Q: An exposed phenylalanine at the end of a helix marks this site on bacterial RuvC, the crossover junction endodeoxyribonuclease.

The target sequence is: MIVAGIDPGLQNTGLAIVKKMDQSVELVQYHLVKNKQSDSFDARLKTIYDQIFDFFRSFRPDVVALEEVFYAKNAQVALKMGHARGVAILAAANSGIPVVEYSPREIKLSVTGNGNASKYQVQQMILKILGITEIPETFDITDAMAAAYCHSQRAKT

The starting minibinder, 63 residues long, is: PNYREERLANPERRALAQRLFELRQKYKGSPKIPRLVKLTDDYNDGKLSPEEVQRRIKALLAQ

Folding the sequences together gives this model.
């Protein structure tokens, strides 16, 4: 089973692909979609869509895992998150790939055994689980890996 | 058979899939894109060996 994870963000979007095997999970690939602040809003959304769609063309996952958007305290933050997330979901839909969602607690629990783990604890544990020695540029990449890993552990056998 | 899963299990084959992805980003808007897309699809469908893909990349970039 090949699982994609996406951590959507207008400035940075994390992408990861993992392969679930009988007794382990292996990292296939990851990518960071970076936008320039000088780019227009529509150009940034198009870049996110295009790079996710092209990434899925190369790696053809069976399913995309996303973190649930549970609550946003600021309406402007919620809108920005929603735009990037909507574009990511559209890219998956146009690639013919189903989307599943997990709560932050479910993801943290799956990676660390602690549903209240910090982002740093999740990052360190997912790197250890996947055997990655080089720390990625941002939390966006490891958050995407964690979402994909979560589905790989929670999918029915 | 599990052709997709077998292809992605091999590090060299994964690296080639990643290279094709990066080329499509680099040459976005170029007349090379339709060929890069077809090459990617043919590789993913098992129609081309890794060596054949590399030769076609080299030829495409030389134009």
């Amino acid at each position: 089973m090949i699982v994609a994870g996406i951590d959507p963000g207008l400035q940075n979007t994390g992408l990861a692909i993992v392969k679930k095997m009988d007794q382990s999970v292996e990292l296939v690939q990851y990518h960071l979609v970076k936008n320039k602040q000088s780019d227009s809003f529509d150009a940034r959304l198009k870049t996110i869509y295009d790079q996710i769609f092209d990434f899925f063309r190369s790696f053809r996952p069976d399913v995309v895992a996303l973190e649930e958007v549970f609550y946003a305290k600021n309406a402007q933050v919620a809108l920005k998150m929603g735009h990037a997330r909507g574009v990511a979901i559209l890219a998956a839909a146009n690639s013919g790939i189903p989307v599943v969602e997990y709560s932050p607690r479910e993801i943290k629990l799956s990676v660390t055994g602690n549903g209240n783990a910090s982002k740093y604890q999740v990052q360190q544990m997912i790197l250890k689980i996947l055997g990655i020695t080089e720390i990625p540029e941002t939390f966006d990449i490891t958050d995407a890996m964690a979402a994909a890993y979560c589905h790989s552990q929670r999918a029915k056998t | 058979p599990n052709y997709r899963e077998e292809r992605l299990a091999n590090p060299e084959r994964r690296a080639l899939a990643q290279r094709l992805f990066e080329l499509r980003q680099k040459y976005k808007g170029s007349p090379k894109i339709p060929r890069l897309v077809k090459l990617t699809d043919d590789y993913n469908d098992g129609k081309l060996s890794p060596e054949e893909v590399q030769r076609r990349i080299k030829a495409l970039l030389a134009q």

How do they fit together?

A: All structures and outcomes here come from a structural model, so they are plausible predictions that no experiment has checked. That phenylalanine, target F59, forms a hydrophobic patch with I2 and V28, covered by binder L8. The binder's first helix lays F21 against target H31, D54 and F55, while its second offers D41, N44 and D45 to target R57 and R60.

Q: What does A17→L + K28→R do, in the first helix and the following loop?

A: Predicted binding is stronger, and this mutant becomes the incumbent. Binder A17 rests against target F59, whereas L17 hydrogen-bonds through its backbone to S58. Binder K28 only grazes target D50, while R28 lies against Q51. The larger side chains may fill the interface better, but neither can be credited alone.

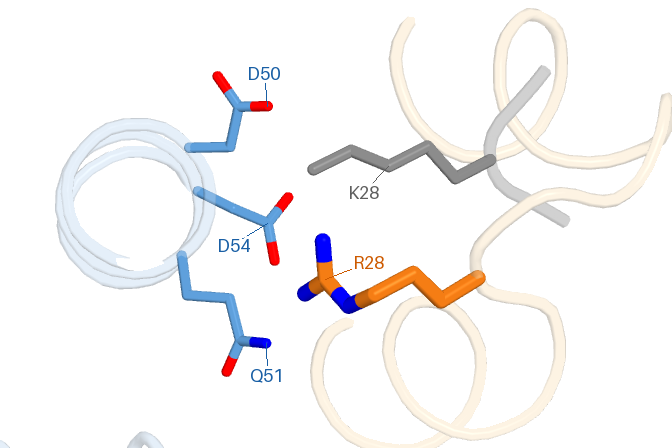
K28→R is shown with the old side chain gray, the new one orange, and target D50, Q51 and D54 blue. Each close-up shows one of several predicted models, with close polar atoms joined by dashes; the discussion ignores those that don't recur across predictions.

Q: What about Q25→M + R28→L, in the same region?

A: It ranks lower, so the incumbent stays. Binder Q25 touches target H31 and hydrogen-bonds to D54; methionine merely leans on Q51. L28 loses the arginine's contact with Q51 and finds no lasting replacement. Hydrophobic side chains probably suit this polar, acidic stretch of the target helix poorly.

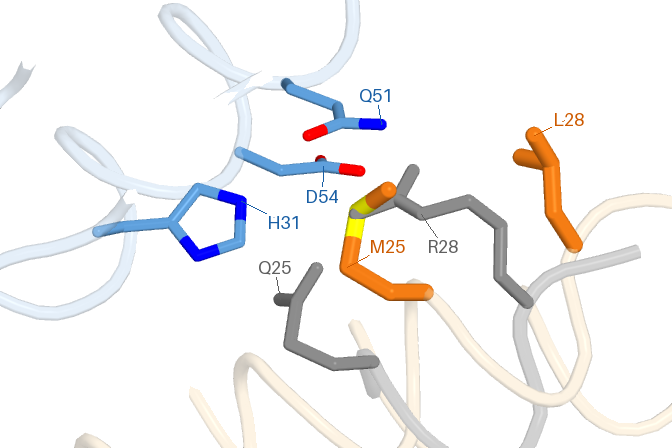
Q25→M + R28→L appears beside target H31, Q51 and D54.

Q: And R14→Y + N44→Q, in the first and second helices?

A: Predicted affinity is far lower. In the incumbent, R14 forms a salt bridge with target E26, and N44 hydrogen-bonds to the backbone of target R57 while touching R60. The mutant cannot be placed reliably, so its contacts are unknown. Losing the charge could matter, as could lengthening an amide that already reaches its partner.

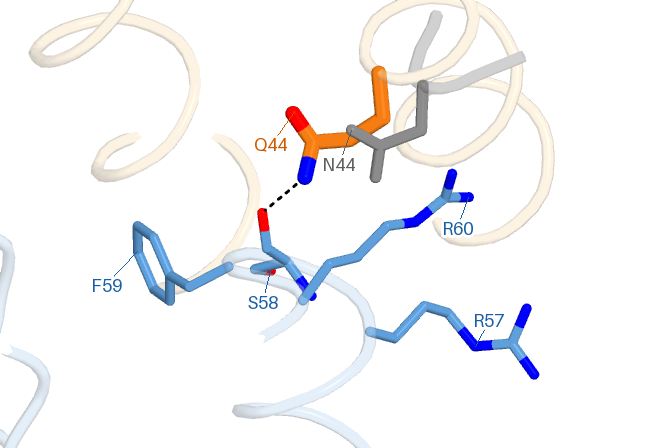
N44→Q is drawn with target R57, S58, F59 and R60.

Q: How does D41→E + N44→D fare, both in the second helix?

A: This pair ranks far lower. Binder D41 normally pairs with target R57, and the mutant has no dependable binding geometry. Aspartate at 44 cannot donate the side-chain hydrogen bond that asparagine can, and glutamate at 41 moves the charge outward. Negative charge alone seems insufficient beside these arginines.

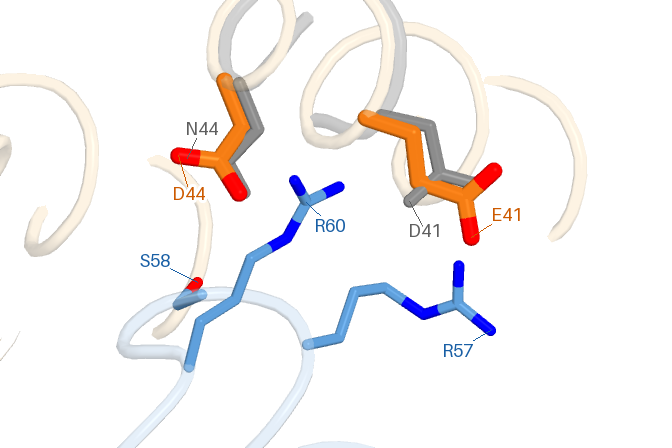
D41→E + N44→D is overlaid on the earlier design's pose, near target R57, S58 and R60.

Q: What happens with N10→T + R56→Q, in the binder's opening loop and third helix?

A: Predicted binding is much stronger, and both substitutions are carried forward. Neither position holds a steady contact with the target, before or after. Elsewhere, binder L17 settles against target S58 and F59, Q18 shifts from target V28 and F59 to Q29, and F21 leaves Q29. An indirect change in seating is possible, but the contacts do not explain so large a gain.

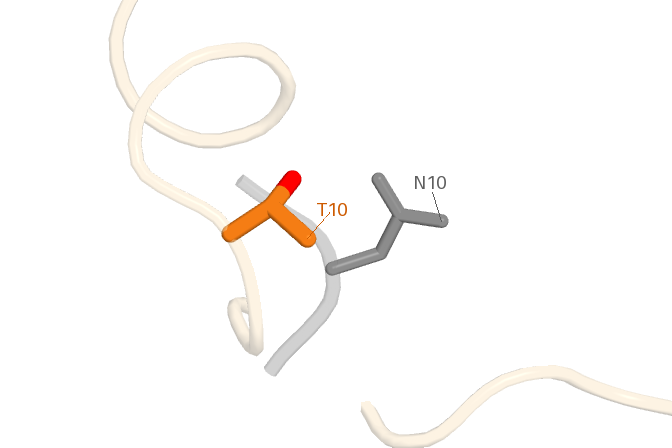
N10→T is shown with no target residue close enough to draw.

Q: What of Q25→Y + T40→Q, in the first and second helices?

A: The mutant ranks far below the new incumbent. Y25 still touches target Q51 but lacks glutamine's hydrogen bond to D54. Binder position 40 trades contact with target R57 for a hydrogen bond to S58. Binder R28 also loses the salt bridges it makes to target D50 and D54 in the incumbent, so the new bond probably cannot repay the losses around these acids.

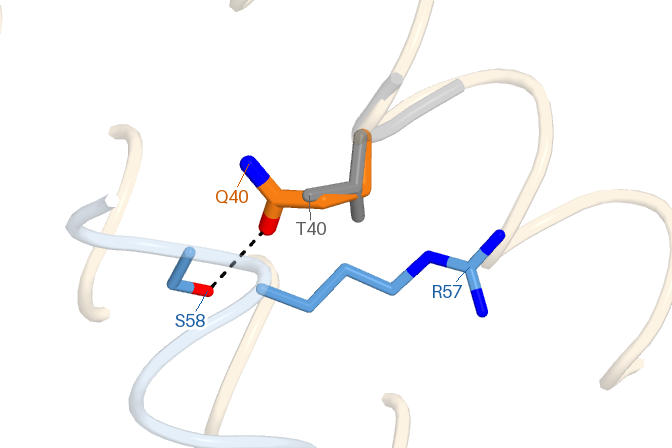
T40→Q appears with target R57 and S58.

Q: And E6→Y + R24→V, in the opening loop and first helix?

A: Binding is predicted to be much weaker. Binder E6 forms a salt bridge with target K19, and R24 hydrogen-bonds to target S58 and the backbone of D54. The mutant's placement is uncertain, but tyrosine lacks the charge, and valine lacks both the reach and the donor groups. Either loss could be responsible.

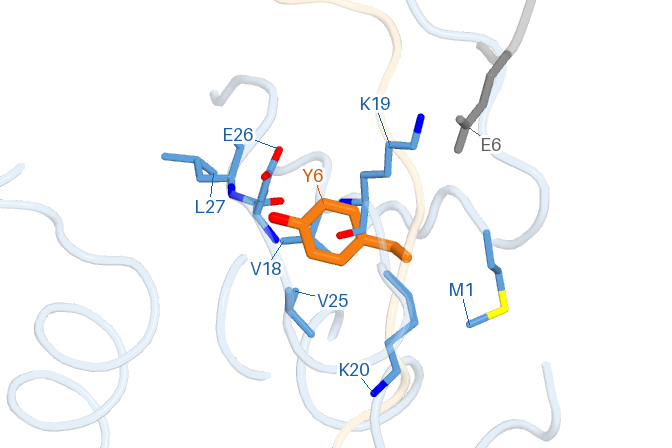
E6→Y is laid onto the earlier pose, among target residues including K19, K20 and E26.

Q: What does R13→Q + P50→A do, in the binder's first and third helices?

A: It ranks higher and takes over as the incumbent. Neither the old nor the new residues engage the target consistently, so the contacts offer no explanation. Alanine generally favors a helix more than proline does, which might help the binder's own fold, but that is conjecture.

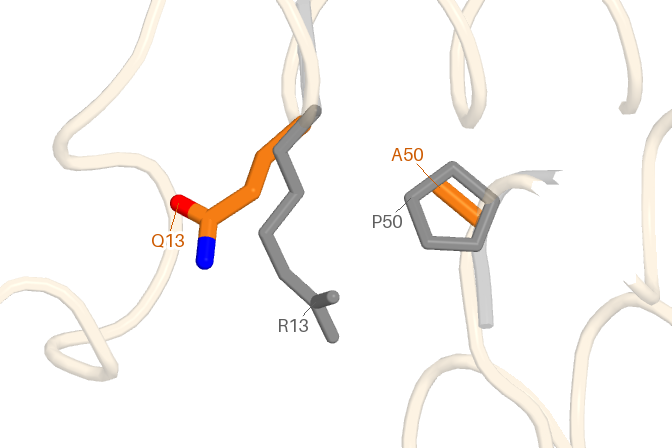
R13→Q + P50→A is shown with no target residue within drawing range.

Q: How about R7→A + L17→N, in the opening loop and first helix?

A: Predicted affinity is much lower. In the incumbent, R7 forms a salt bridge with target D62, bonds to the backbone of R60, and uses its own backbone to bond to K19. Alanine keeps none of this, and binder D41 and N44 also lose their hold on target R60. N17 retains leucine's contacts with S58 and F59, though a polar amide is probably a poorer neighbor for the ring.

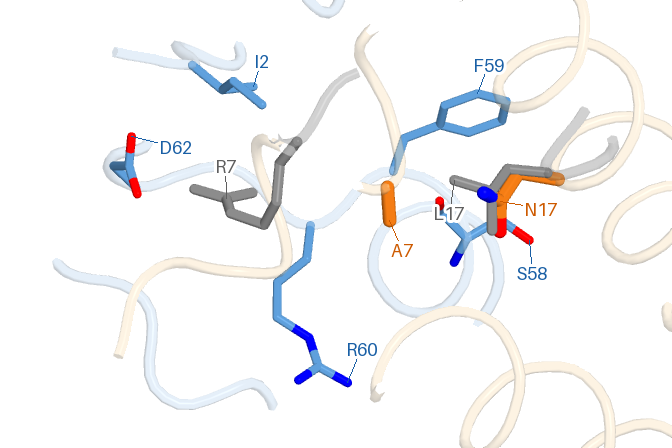
R7→A + L17→N is drawn with target I2, S58, F59, R60 and D62.

Q: What if the pair is L8→F + L17→N instead?

A: That also ranks far lower. F8 meets the same target residues as leucine, I2, V28 and F59, and N17 again keeps S58 and F59, so the contacts do not account for the drop. The aromatic ring may fit the patch badly, or asparagine may be costly to bury. L17→N is common to both mutants but never appears alone.

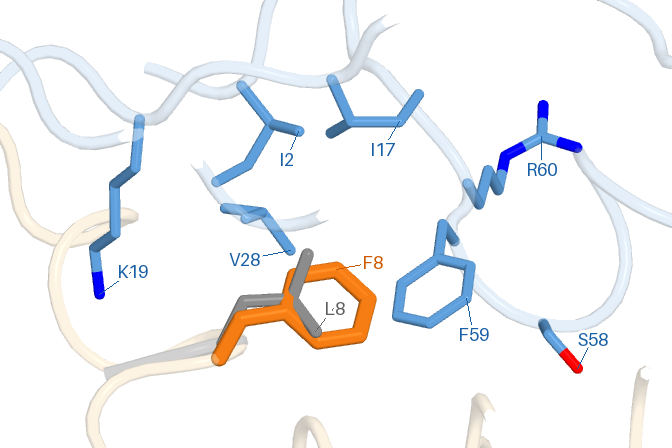
L8→F is shown among target residues including I2, V28 and F59.

Q: What comes of F21→Y + Q25→H, a turn apart on the first helix?

A: Much weaker binding is predicted. Binder F21 nestles against target H31, D54 and F55, with Q25 bonding to D54 alongside. No trustworthy arrangement emerges for the mutant. The added hydroxyl may lack room or a partner, and histidine's rigid ring may not reproduce the bond made by flexible glutamine.

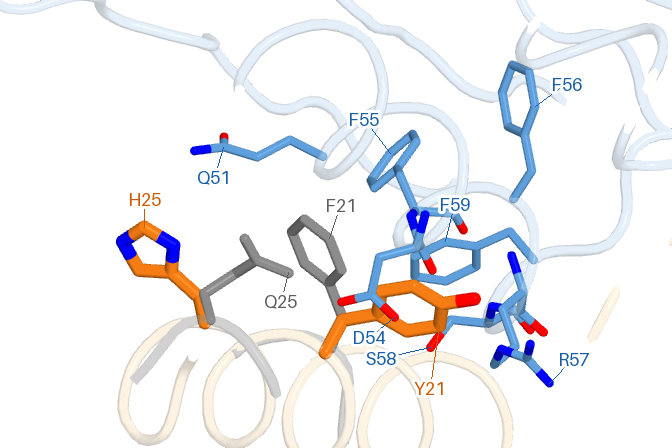
F21→Y + Q25→H is superimposed on the earlier pose, near target Q51, D54 and F55.

Q: And E6→R + L17→K, adding positive charge to the opening loop and first helix?

A: It ranks lower, and the incumbent stands. The salt bridge from binder E6 to target K19 gives way to a glancing contact between like charges. K17 preserves the contacts with target S58 and F59, perhaps because its long hydrocarbon stem partly imitates leucine. The charge reversal is a plausible cause, though it is not isolated.

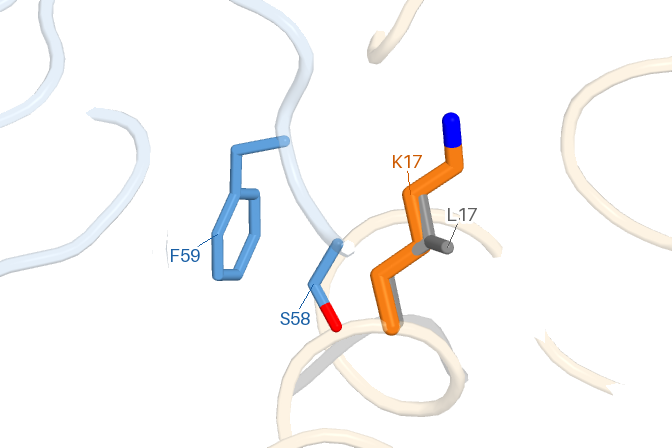
L17→K appears beside target S58 and F59.

Q: What about R28→H + D41→W, in the middle loop and second helix?

A: Predicted affinity falls far below the incumbent's. Binder R28 pairs with target D50 and D54, and binder D41 with target R57 and R60. The mutant's position on the target is unresolved. Mostly neutral histidine and bulky tryptophan presumably give up the charge matching at both sites.

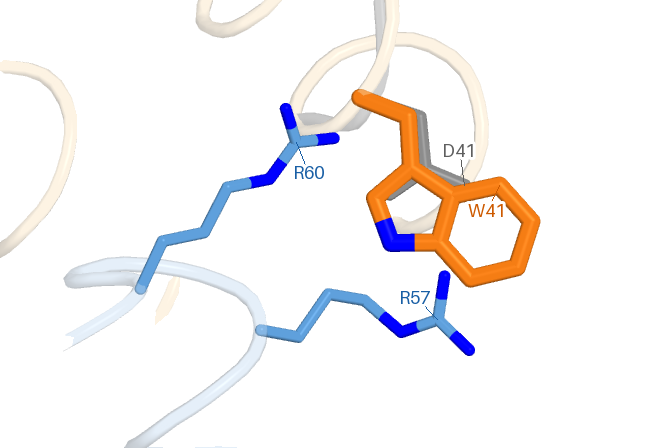
D41→W is set onto the earlier pose beside target R57 and R60.

Q: How does R7→W + Q25→S do, in the opening loop and first helix?

A: It ranks much lower. At stake are binder R7's links to target K19, R60 and D62, and Q25's bond to target D54. The modelled complex is too uncertain to show what replaces them. Tryptophan cannot form a salt bridge, and serine may be too short to reach D54.

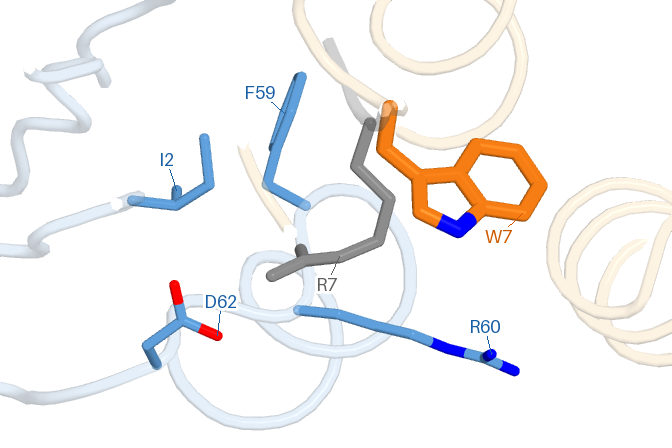
R7→W is overlaid on the earlier pose with target I2, F59, R60 and D62.

Q: And Q18→N + D41→Y, in the first and second helices?

A: Predicted binding is far weaker. Binder Q18 lies against target Q29 and hydrogen-bonds to it, while D41 bridges the two target arginines. This mutant has no reliable placement either. The shorter amide may miss Q29, and tyrosine takes a negative charge away from R57 and R60.

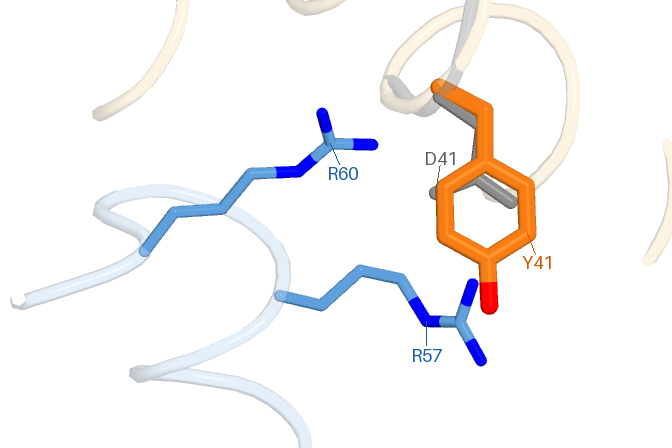
D41→Y is placed on the earlier pose next to target R57 and R60.

Q: What does L8→M + D41→G do, in the opening loop and second helix?

A: The mutant ranks far lower. M8 keeps leucine's contacts with target I2, V28 and F59. G41, however, loses the salt bridges and only brushes target R60, and binder R28 loses its pairing with target D54. The missing aspartate is the likelier cause, and glycine may also loosen the helix, but a cost from methionine cannot be excluded.

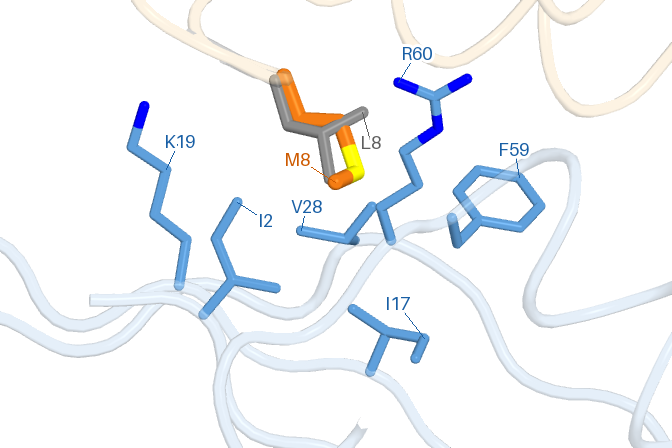
L8→M is drawn among target residues including I2, V28 and F59.

Q: Which design is best overall?

A: It is the incumbent carrying A17→L + K28→R, N10→T + R56→Q and R13→Q + P50→A. It ranks far higher than the start, and its interface is predicted with confidence.

Its sequence is: PNYREERLATPEQRALLQRLFELRQKYRGSPKIPRLVKLTDDYNDGKLSAEEVQRQIKALLAQ

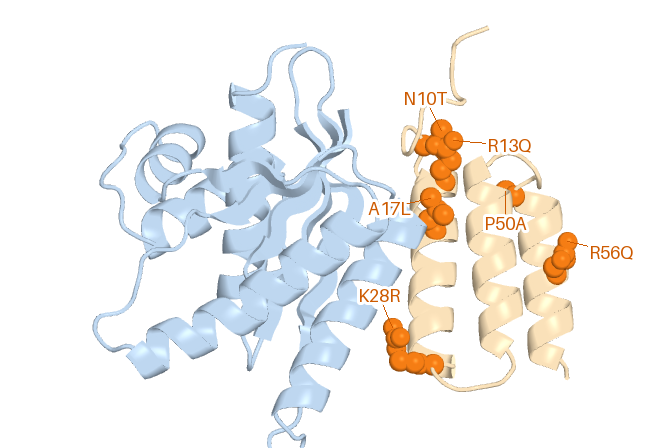
The whole final complex has the target in pale blue and the binder in pale orange, with side chains that differ from the start as orange spheres.

Q: What does this target want from a binder?

A: The predictions favor a hydrophobic center: binder L8 on target I2, V28 and F59, L17 against S58 and F59, and F21 against H31, D54 and F55. Around it they favor matched charges, with binder E6 facing target K19, R7 facing D62, R14 facing E26, R28 facing D50 and D54, D41 facing R57 and R60, and D45 facing R60. Binder Q18, R24, Q25 and N44 add hydrogen bonds that appear to need a particular length and donor group.

The mutants that rank lower suggest avoiding lost or reversed charges, aromatic rings in place of these polar contacts, and polar groups in the center, although paired substitutions leave individual blame uncertain. Even conservative swaps at the interface can accompany much weaker predicted binding, while positions away from it are worth varying as long as that network is kept.